Interviewer: The target is the N-terminal domain of a glutathione S-transferase from Gammaproteobacteria: MATSPQNPAVVTRDDQEQEQVDRETDNLALYYYDTCPFCIRVLRTIERLRLKIELRDIRRVPAYREQLLQGGGSSTVPCLLIQKDDGSLDWLYESDAIMGYLEDRFA

The starting binder is a nanobody: EVQLVESGGGLVQPGGSLRLSCAASGFISSIDFMGWFRQAPGQEREFVALIDLIEDYADYEDSAKGRFTISRDNAKNTVYLQMNSLKPEDTGVYFCAAITGKGGSRDNFDYWGQGTQVTVSS

Co-folded model of the target and the binder:
């Protein structure tokens, strides 16, 4: 079914492509809370791109807020945690940057 | 700078309806989100509804789902909250709020209206 180019459609992948994507998101976690407006933008992008990303709600689980503050330097959300191949961590703040990263990598 | 003016509050019986309006003025092209919050006496301000003016979607707190609808009229720079099936627990001062700027890491609303009273009482 064709979709409008101005209304981004949910991404379609064959089973092998989707299995690859699902493995490639193992290194990602999103710090968020469920009523945060900018977090919702990121969550909608995750859903549209059909990504399985670990979700860490900083208001329901105080340990996640502690992790975010200590690791990333700020308790603001959304923040995407990226574990790189060398084991180092990248704490990507700002919803626009997170969405751009996800689009570039998985769209 | 953004100014927000609410209207449409009042006294209504349980099961009734009200339509709140929030007219925005000033530097309105920078507004990413508008939303509604409510505050009952002695309670903290509670999220009710949000509309993303850039990506054009709405979100609601659980008790509002199915009863409330947030919408906008771009020609009038106005956001509405249609409240149906009102309950006594919906009573409170309803505030319009806005977030300006690009995607951020915080949920702080930058601008707030003065509030409009909604009372649901038999």
């Amino acid at each position: 079914m064709a979709t409008s180019p101005q209304n981004p459609a949910v991404v379609t992948r064959d089973d092998q492509e989707q299995e690859q994507v699902d493995r490639e998101t193992d290194n990602l976690a999103l710090y968020y809370y469920d009523t945060c407006p900018f977090c919702i933008r990121v969550l909608r992008t995750i859903e549209r791109l059909r990504l399985k990303i670990e979700l860490r709600d900083i208001r329901r689980v105080p340990a996640y807020r502690e992790q975010l503050l200590q690791g990333g330097g700020s308790s603001t959300v959304p923040c995407l945690l990226i574990q790189k191949d060398d084991g180092s961590l990248d704490w990507l703040y700002e919803s626009d940057a997170i969405m751009g990263y996800l689009e570039d990598r998985f769209a | 700078e953004v100014q927000l003016v609410e209207s449409g509050g009042g006294l209504v019986q349980p099961g009734g309806s009200l339509r709140l309006s929030c007219a925005a003025s000033g530097f309105i092209s920078s507004i990413d989100f508008m939303g509604w919050f409510r505050q009952a006496p002695g309670q903290e301000r509670e999220f009710v509804a949000l509309i993303d003016l850039i990506e054009d979607y709405a979100d609601y707190e659980d008790s509002a789902k199915g009863r409330f609808t947030i919408s906008r009229d771009n020609a009038k720079n106005t956001v509405y909250l249609q409240m149906n099936s009102l309950k006594p627990e919906d009573t409170g001062v309803y505030f319009c709020a806005a977030i300006t700027g690009k995607g951020g890491s915080r949920d702080n609303f930058d601008y707030w209206g003065q509030g409009t009273q909604v009372t649901v009482s038999s």

Where does it sit?

Designer: On a largely helical patch. Numbering each chain sequentially, rather than by an antibody scheme, target P37, F38 and I40 offer a nonpolar surface beside the positively charged R41 and R44. Every structure here is modeled, so each effect on binding is a prediction, not a measurement.

Interviewer: Tell me what E55Q in the binder does to affinity.

Designer: Lowers it, by prediction. E55 in CDR2 lies against target R41, and with glutamine the complex cannot be modeled reliably. The size is similar, so the lost negative charge probably matters. E55 stays.

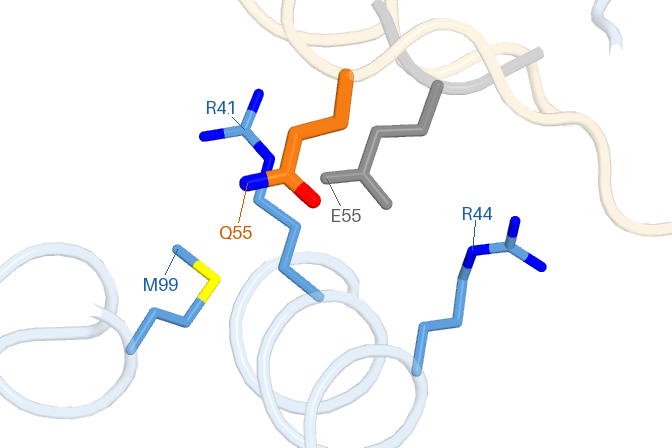
E55Q with target R41, R44 and M99; the old side chain is gray, the new one orange and the target residues blue. Dashes in these pictures mark polar contacts in a single prediction; a bond that most other predictions lack is treated as absent in the text.

Interviewer: Suppose someone swaps in D32E. Is that an upgrade?

Designer: Yes, a predicted upgrade, so this variant becomes the parent sequence, the basis for further substitutions. Either acid at this CDR1 position forms a salt bridge with target R41, but the binder shifts. Glutamate's extra methylene may allow the same pairing from a better position.

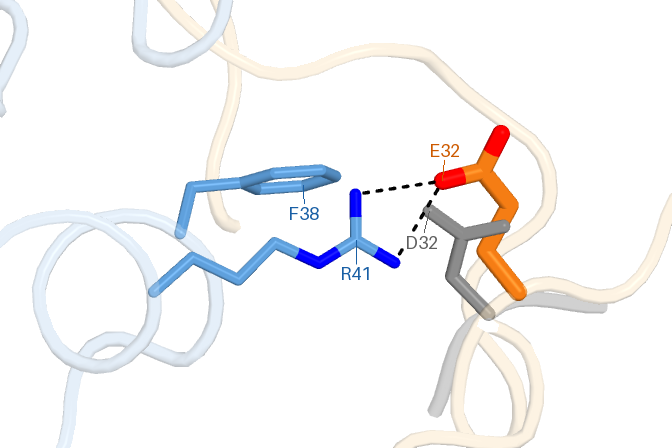
D32E with target F38 and R41.

Interviewer: Does the S105D variant lose or gain affinity relative to the parent sequence?

Designer: Neither, as modeled. S105 in CDR3 has no consistent partner, and aspartate only grazes target T76. Binder D107 gains a salt bridge to target R59 without evident benefit, so serine stays.

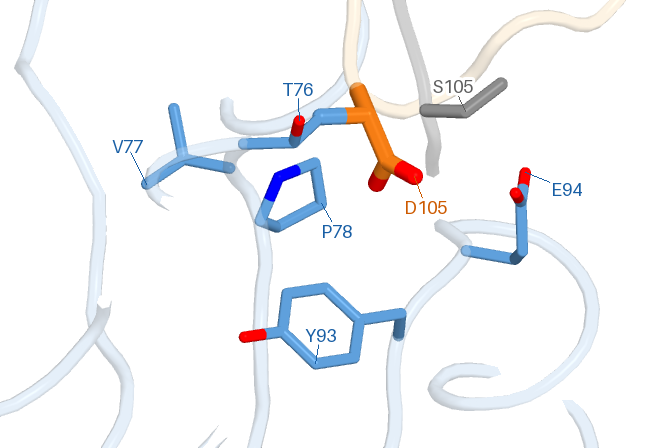
S105D with target T76, P78 and E94.

Interviewer: What does Y57I do to affinity?

Designer: It is predicted to lower it. Y57 in CDR2 rests on target I40 and R44, whereas the isoleucine variant finds no dependable placement. A shorter, branched side chain probably cannot cover the surface that the ring does.

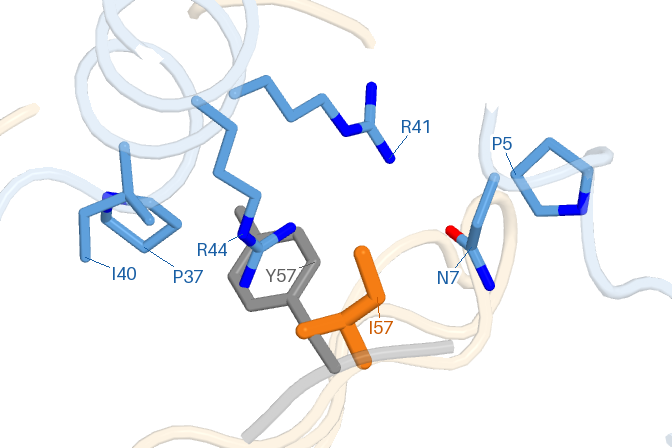
Y57I with target I40, R41 and R44.

Interviewer: Would Y57F be an upgrade?

Designer: No, more of a wash in the prediction. Phenylalanine keeps the packing against target I40 and R44, suggesting that the ring matters and the hydroxyl adds little. The parent sequence keeps tyrosine.

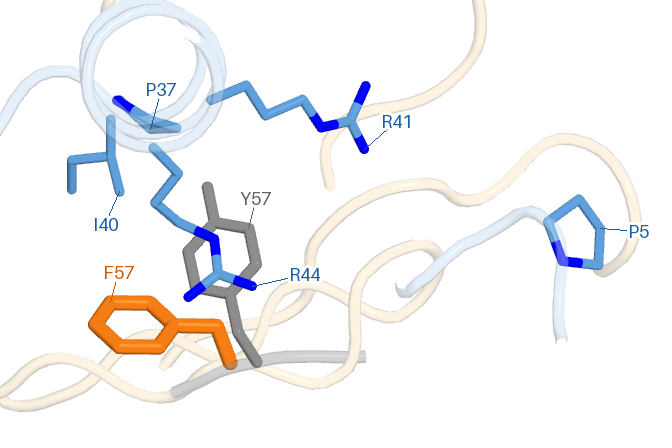
Y57F with target I40, R41 and R44.

Interviewer: Does the D107V variant lose or gain affinity?

Designer: It loses predicted affinity. D107 in CDR3 hydrogen-bonds to target Y33, which valine merely brushes. Valine's side chain cannot accept a hydrogen bond, a plausible reason for the loss.

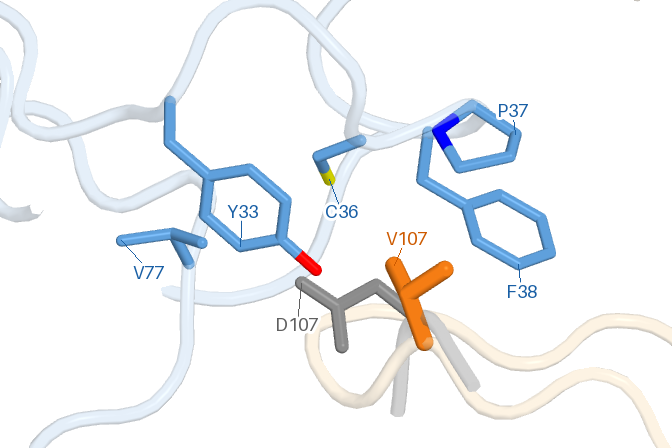
D107V with target Y33, P37 and F38.

Interviewer: Tell me what G103R does to affinity.

Designer: Leaves it about unchanged, as computed. This CDR3 glycine lightly touches target F38 and E94, and arginine only skims E94. Despite the opposite charges, no salt bridge appears, and glycine stays.

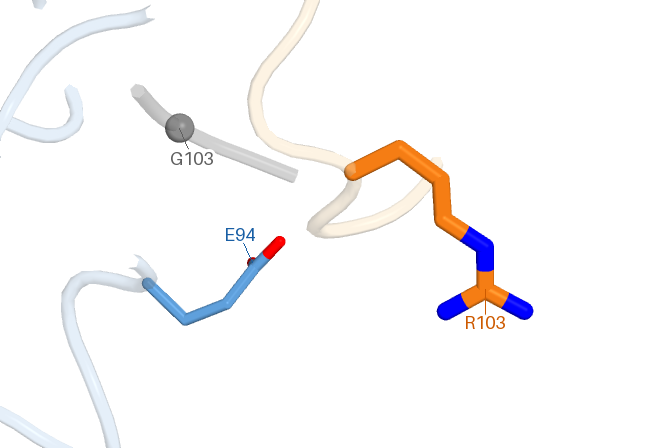
G103R with target E94, the old binder overlaid on the new pose.

Interviewer: Suppose someone swaps in F33L. Is that an upgrade?

Designer: No, a large predicted downgrade. F33 in CDR1 lies against target P37, F38 and R41, at the heart of the patch, and with leucine the binder's placement becomes uncertain. Hydrophobicity alone seems insufficient: a broad, flat ring suits proline, aromatic and arginine neighbors alike.

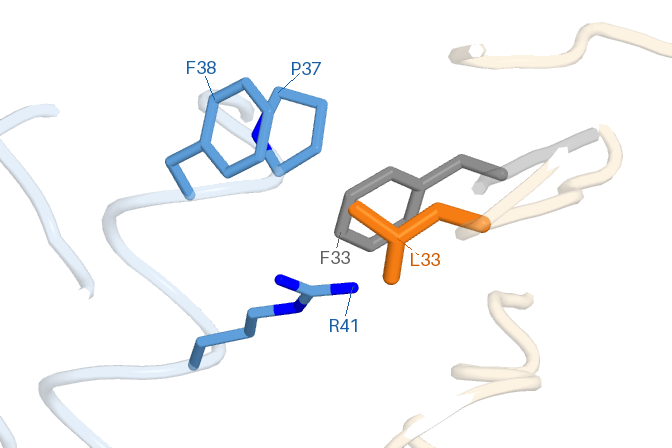
F33L with target P37, F38 and R41.

Interviewer: Does the E32H variant lose or gain affinity?

Designer: It loses a great deal, by prediction. Binder E32 pairs with target R41, and histidine leaves no trustworthy model of the complex. Both aspartate and glutamate make that salt bridge, so negative charge looks like the requirement. E32 stays.

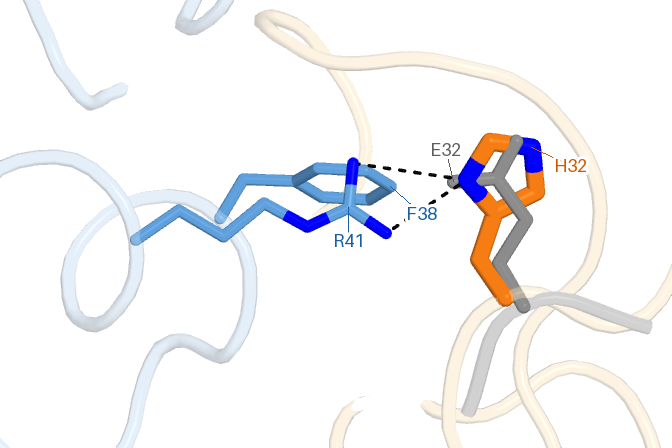
E32H with target F38 and R41.

Interviewer: What does D59T do to affinity?

Designer: Raises it in the prediction, and the substitution joins the parent sequence. D59 in CDR2 only grazes target D34 and I40, while threonine settles against I40 as the binder shifts. Its methyl group suits that nonpolar neighbor, and removing a negative charge near D34 may help too.

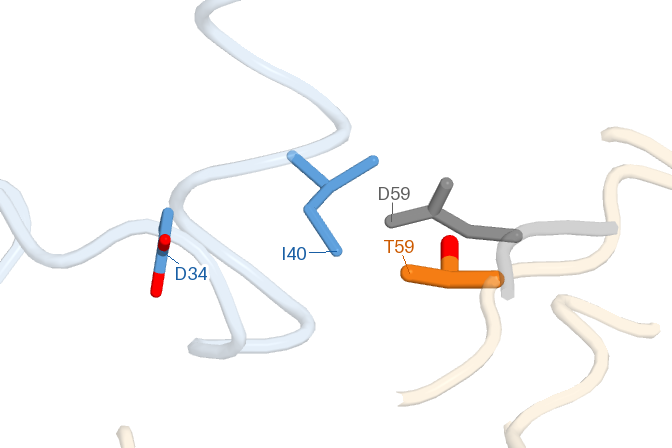
D59T with target D34 and I40.

Interviewer: Suppose S105D goes into this parent sequence. Is that an upgrade?

Designer: Yes, a predicted upgrade, and it is carried forward. Where serine has no lasting contact, aspartate nestles against target F38, E94 and S95. It makes a backbone hydrogen bond to E94 and hydrogen-bonds to both the side chain and backbone of S95, apparently outweighing the like charge of E94. The binder also shifts, bringing its M34 and L53 onto target M1 and its I54 onto target A2.

This substitution makes no clear difference before D59T, so threonine may position the binder where aspartate can reach these partners.

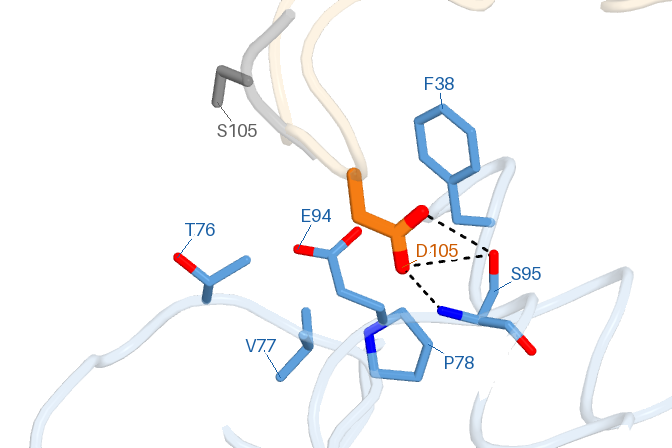
S105D with target F38, E94 and S95, the old binder overlaid on the new pose.

Interviewer: Does the D107Y variant lose or gain affinity?

Designer: It loses affinity, as modeled. Binder D107 rests against target Y33, while tyrosine lies on target P37 instead. Binder D105 picks up target P78, evidently without making up the difference. With valine also unfavorable, position 107 seems to prefer a small polar or acidic group.

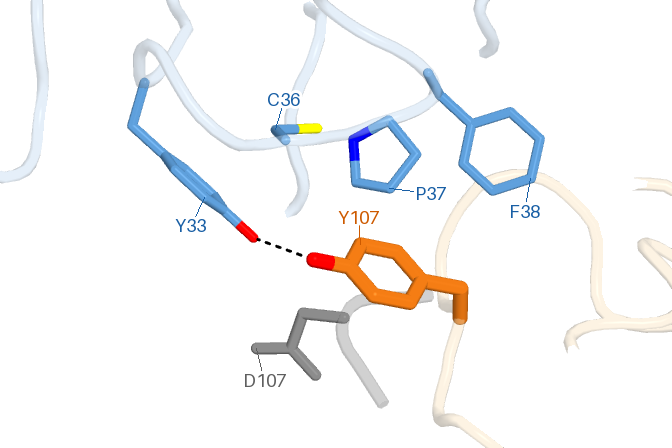
D107Y with target Y33 and P37, the old binder overlaid on the new pose.

Interviewer: Tell me what D105V does to affinity.

Designer: Lowers it, by prediction. Valine sits against target T76, giving up aspartate's packing and hydrogen bonds around target E94 and S95. The binder shifts and also loses touch with target M1 and A2. Nonpolar contact seems a poor replacement for that polar network.

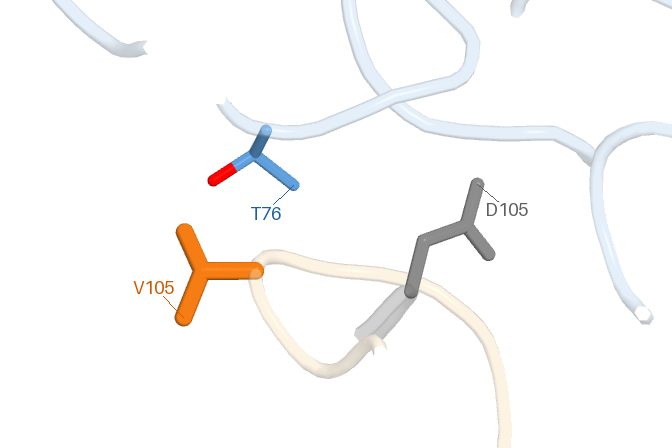
D105V with target T76, the old binder overlaid on the new pose.

Interviewer: Would D105T be an upgrade?

Designer: No, a computed downgrade. Threonine, like serine, finds no stable partner, and binder I54 and V79 lose contact with target A2 and M1, respectively. A hydroxyl apparently cannot stand in for the carboxylate beside target S95, so D105 stays.

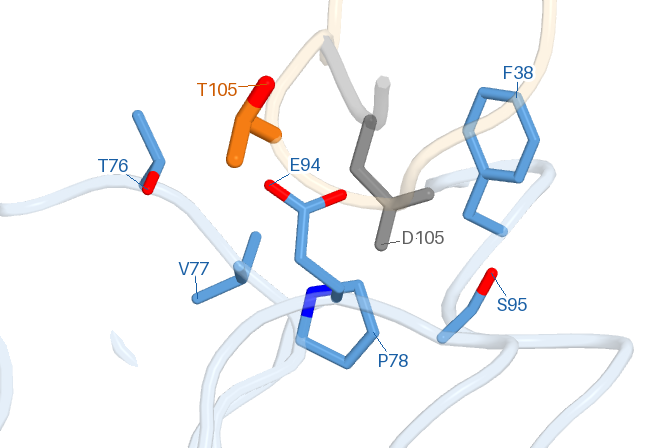
D105T with target F38, E94 and S95.

Interviewer: Does the L50W variant lose or gain affinity?

Designer: Neither gain nor loss is predicted. L50 in CDR2 touches target P37. Tryptophan keeps that contact, reaches target I40 and hydrogen-bonds to the backbone of target T35, but the binder moves off target M1 and A2. The gains and losses may cancel, and leucine stays.

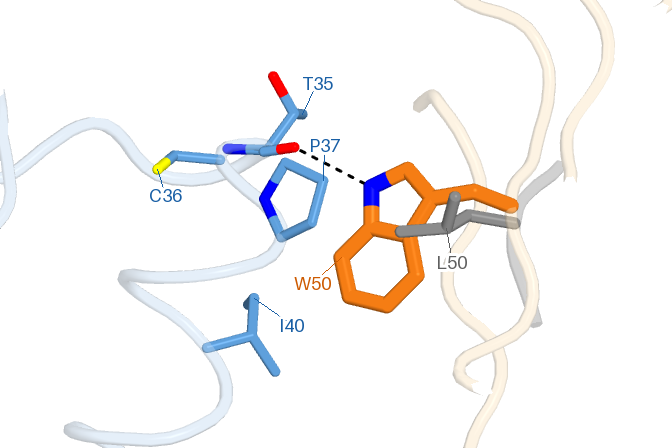
L50W with target T35, P37 and I40.

Interviewer: What does Y57K do to affinity?

Designer: It is expected to lower it. Lysine loses the ring's contacts with target I40 and R44, and the interface rearranges. Binder E32 and D52 gain salt bridges to target R44, D52 lets go of target R41, and binder F33 trades target F38 for I40. The missing ring probably hurts, as with isoleucine, and positive charge near arginines may add to the cost.

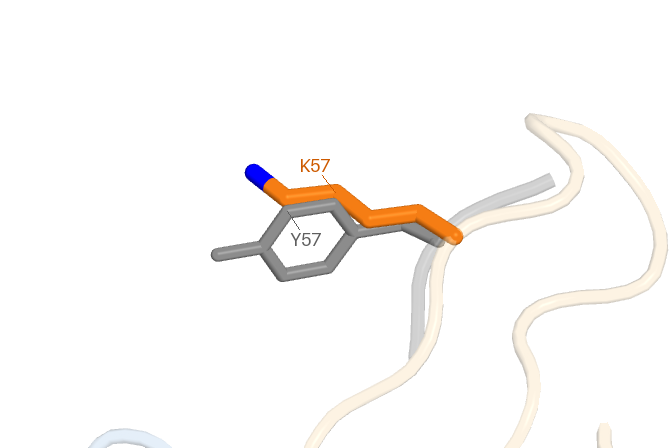
Y57K, the old binder overlaid on the new pose, with no target residue near enough to draw.

Interviewer: Suppose someone swaps in I28T. Is that an upgrade?

Designer: Yes, a modeled upgrade, and it enters the parent sequence. I28 in CDR1 just brushes target M1 and A2, and threonine makes no persistent contact. Binder M34, L53 and I54 also lose their contacts with that end of the target. The contacts do not explain this gain.

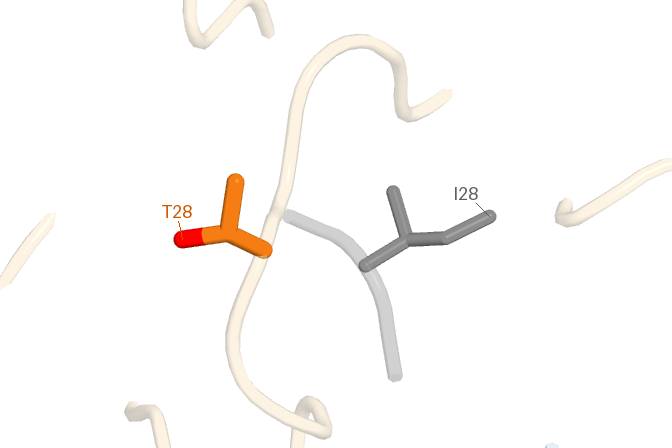
I28T, the old binder overlaid on the new pose, with no target residue near enough to draw.

Interviewer: Does the D56T variant lose or gain affinity?

Designer: It loses heavily in the prediction, so aspartate stays. Neither residue at this CDR2 position holds on to the target, yet the binder shifts. Its D52 loses the salt bridge to target R41, its E55 moves from target R41 to R44, its F33 trades target F38 for I40, and its T59 picks up target T35. D56 may act indirectly, through loop shape or overall charge.

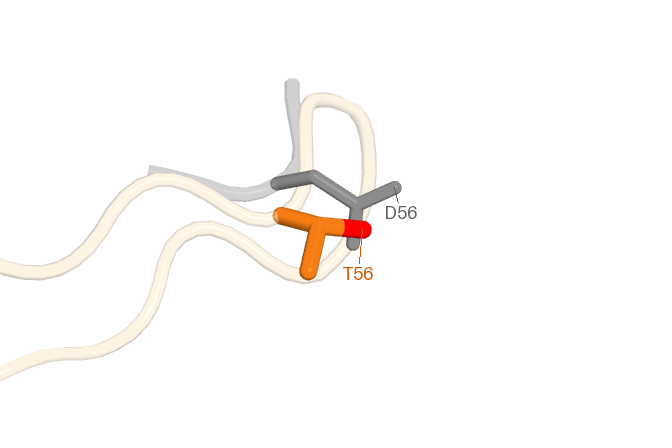
D56T, the old binder overlaid on the new pose, with no target residue near enough to draw.

Interviewer: Which design comes out best overall?

Designer: The I28T/D32E/D59T/S105D variant, predicted to bind far better than the starting nanobody, with a confidently modeled interface: EVQLVESGGGLVQPGGSLRLSCAASGFTSSIEFMGWFRQAPGQEREFVALIDLIEDYATYEDSAKGRFTISRDNAKNTVYLQMNSLKPEDTGVYFCAAITGKGGDRDNFDYWGQGTQVTVSS

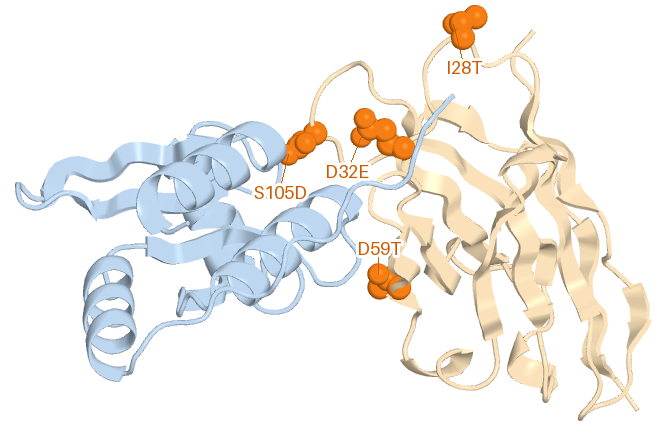
The final complex, with the target pale blue, the binder pale orange and the side chains of I28T/D32E/D59T/S105D as orange spheres.

Interviewer: What does this target want from a binder?

Designer: The predictions favor a nonpolar center bordered by acids. Binder F33 covers target P37, F38 and R41 and appears to need its ring, with binder L50, I99 and F109 also gathered around P37. An aromatic residue at binder position 57, tyrosine or phenylalanine, spans target I40 and R44, while threonine at 59 adds packing on I40.

Around that center, binder E32 and D52 pair with target R41, and binder E55 pairs with target R44. Glutamate is preferred to aspartate at 32. In CDR3, aspartate is favored at 107, and also at 105 once T59 is present, where it hydrogen-bonds to target E94 and S95. Binder T28 and D56 are favored even without steady contacts.

The predictions argue against removing the acids at binder positions 32, 55, 56, 105 and 107, or replacing the rings at 33 and 57 with nonaromatic side chains. Extra bulk at 50 or 103 brings no expected gain, and contacts with the target's N-terminus appear dispensable.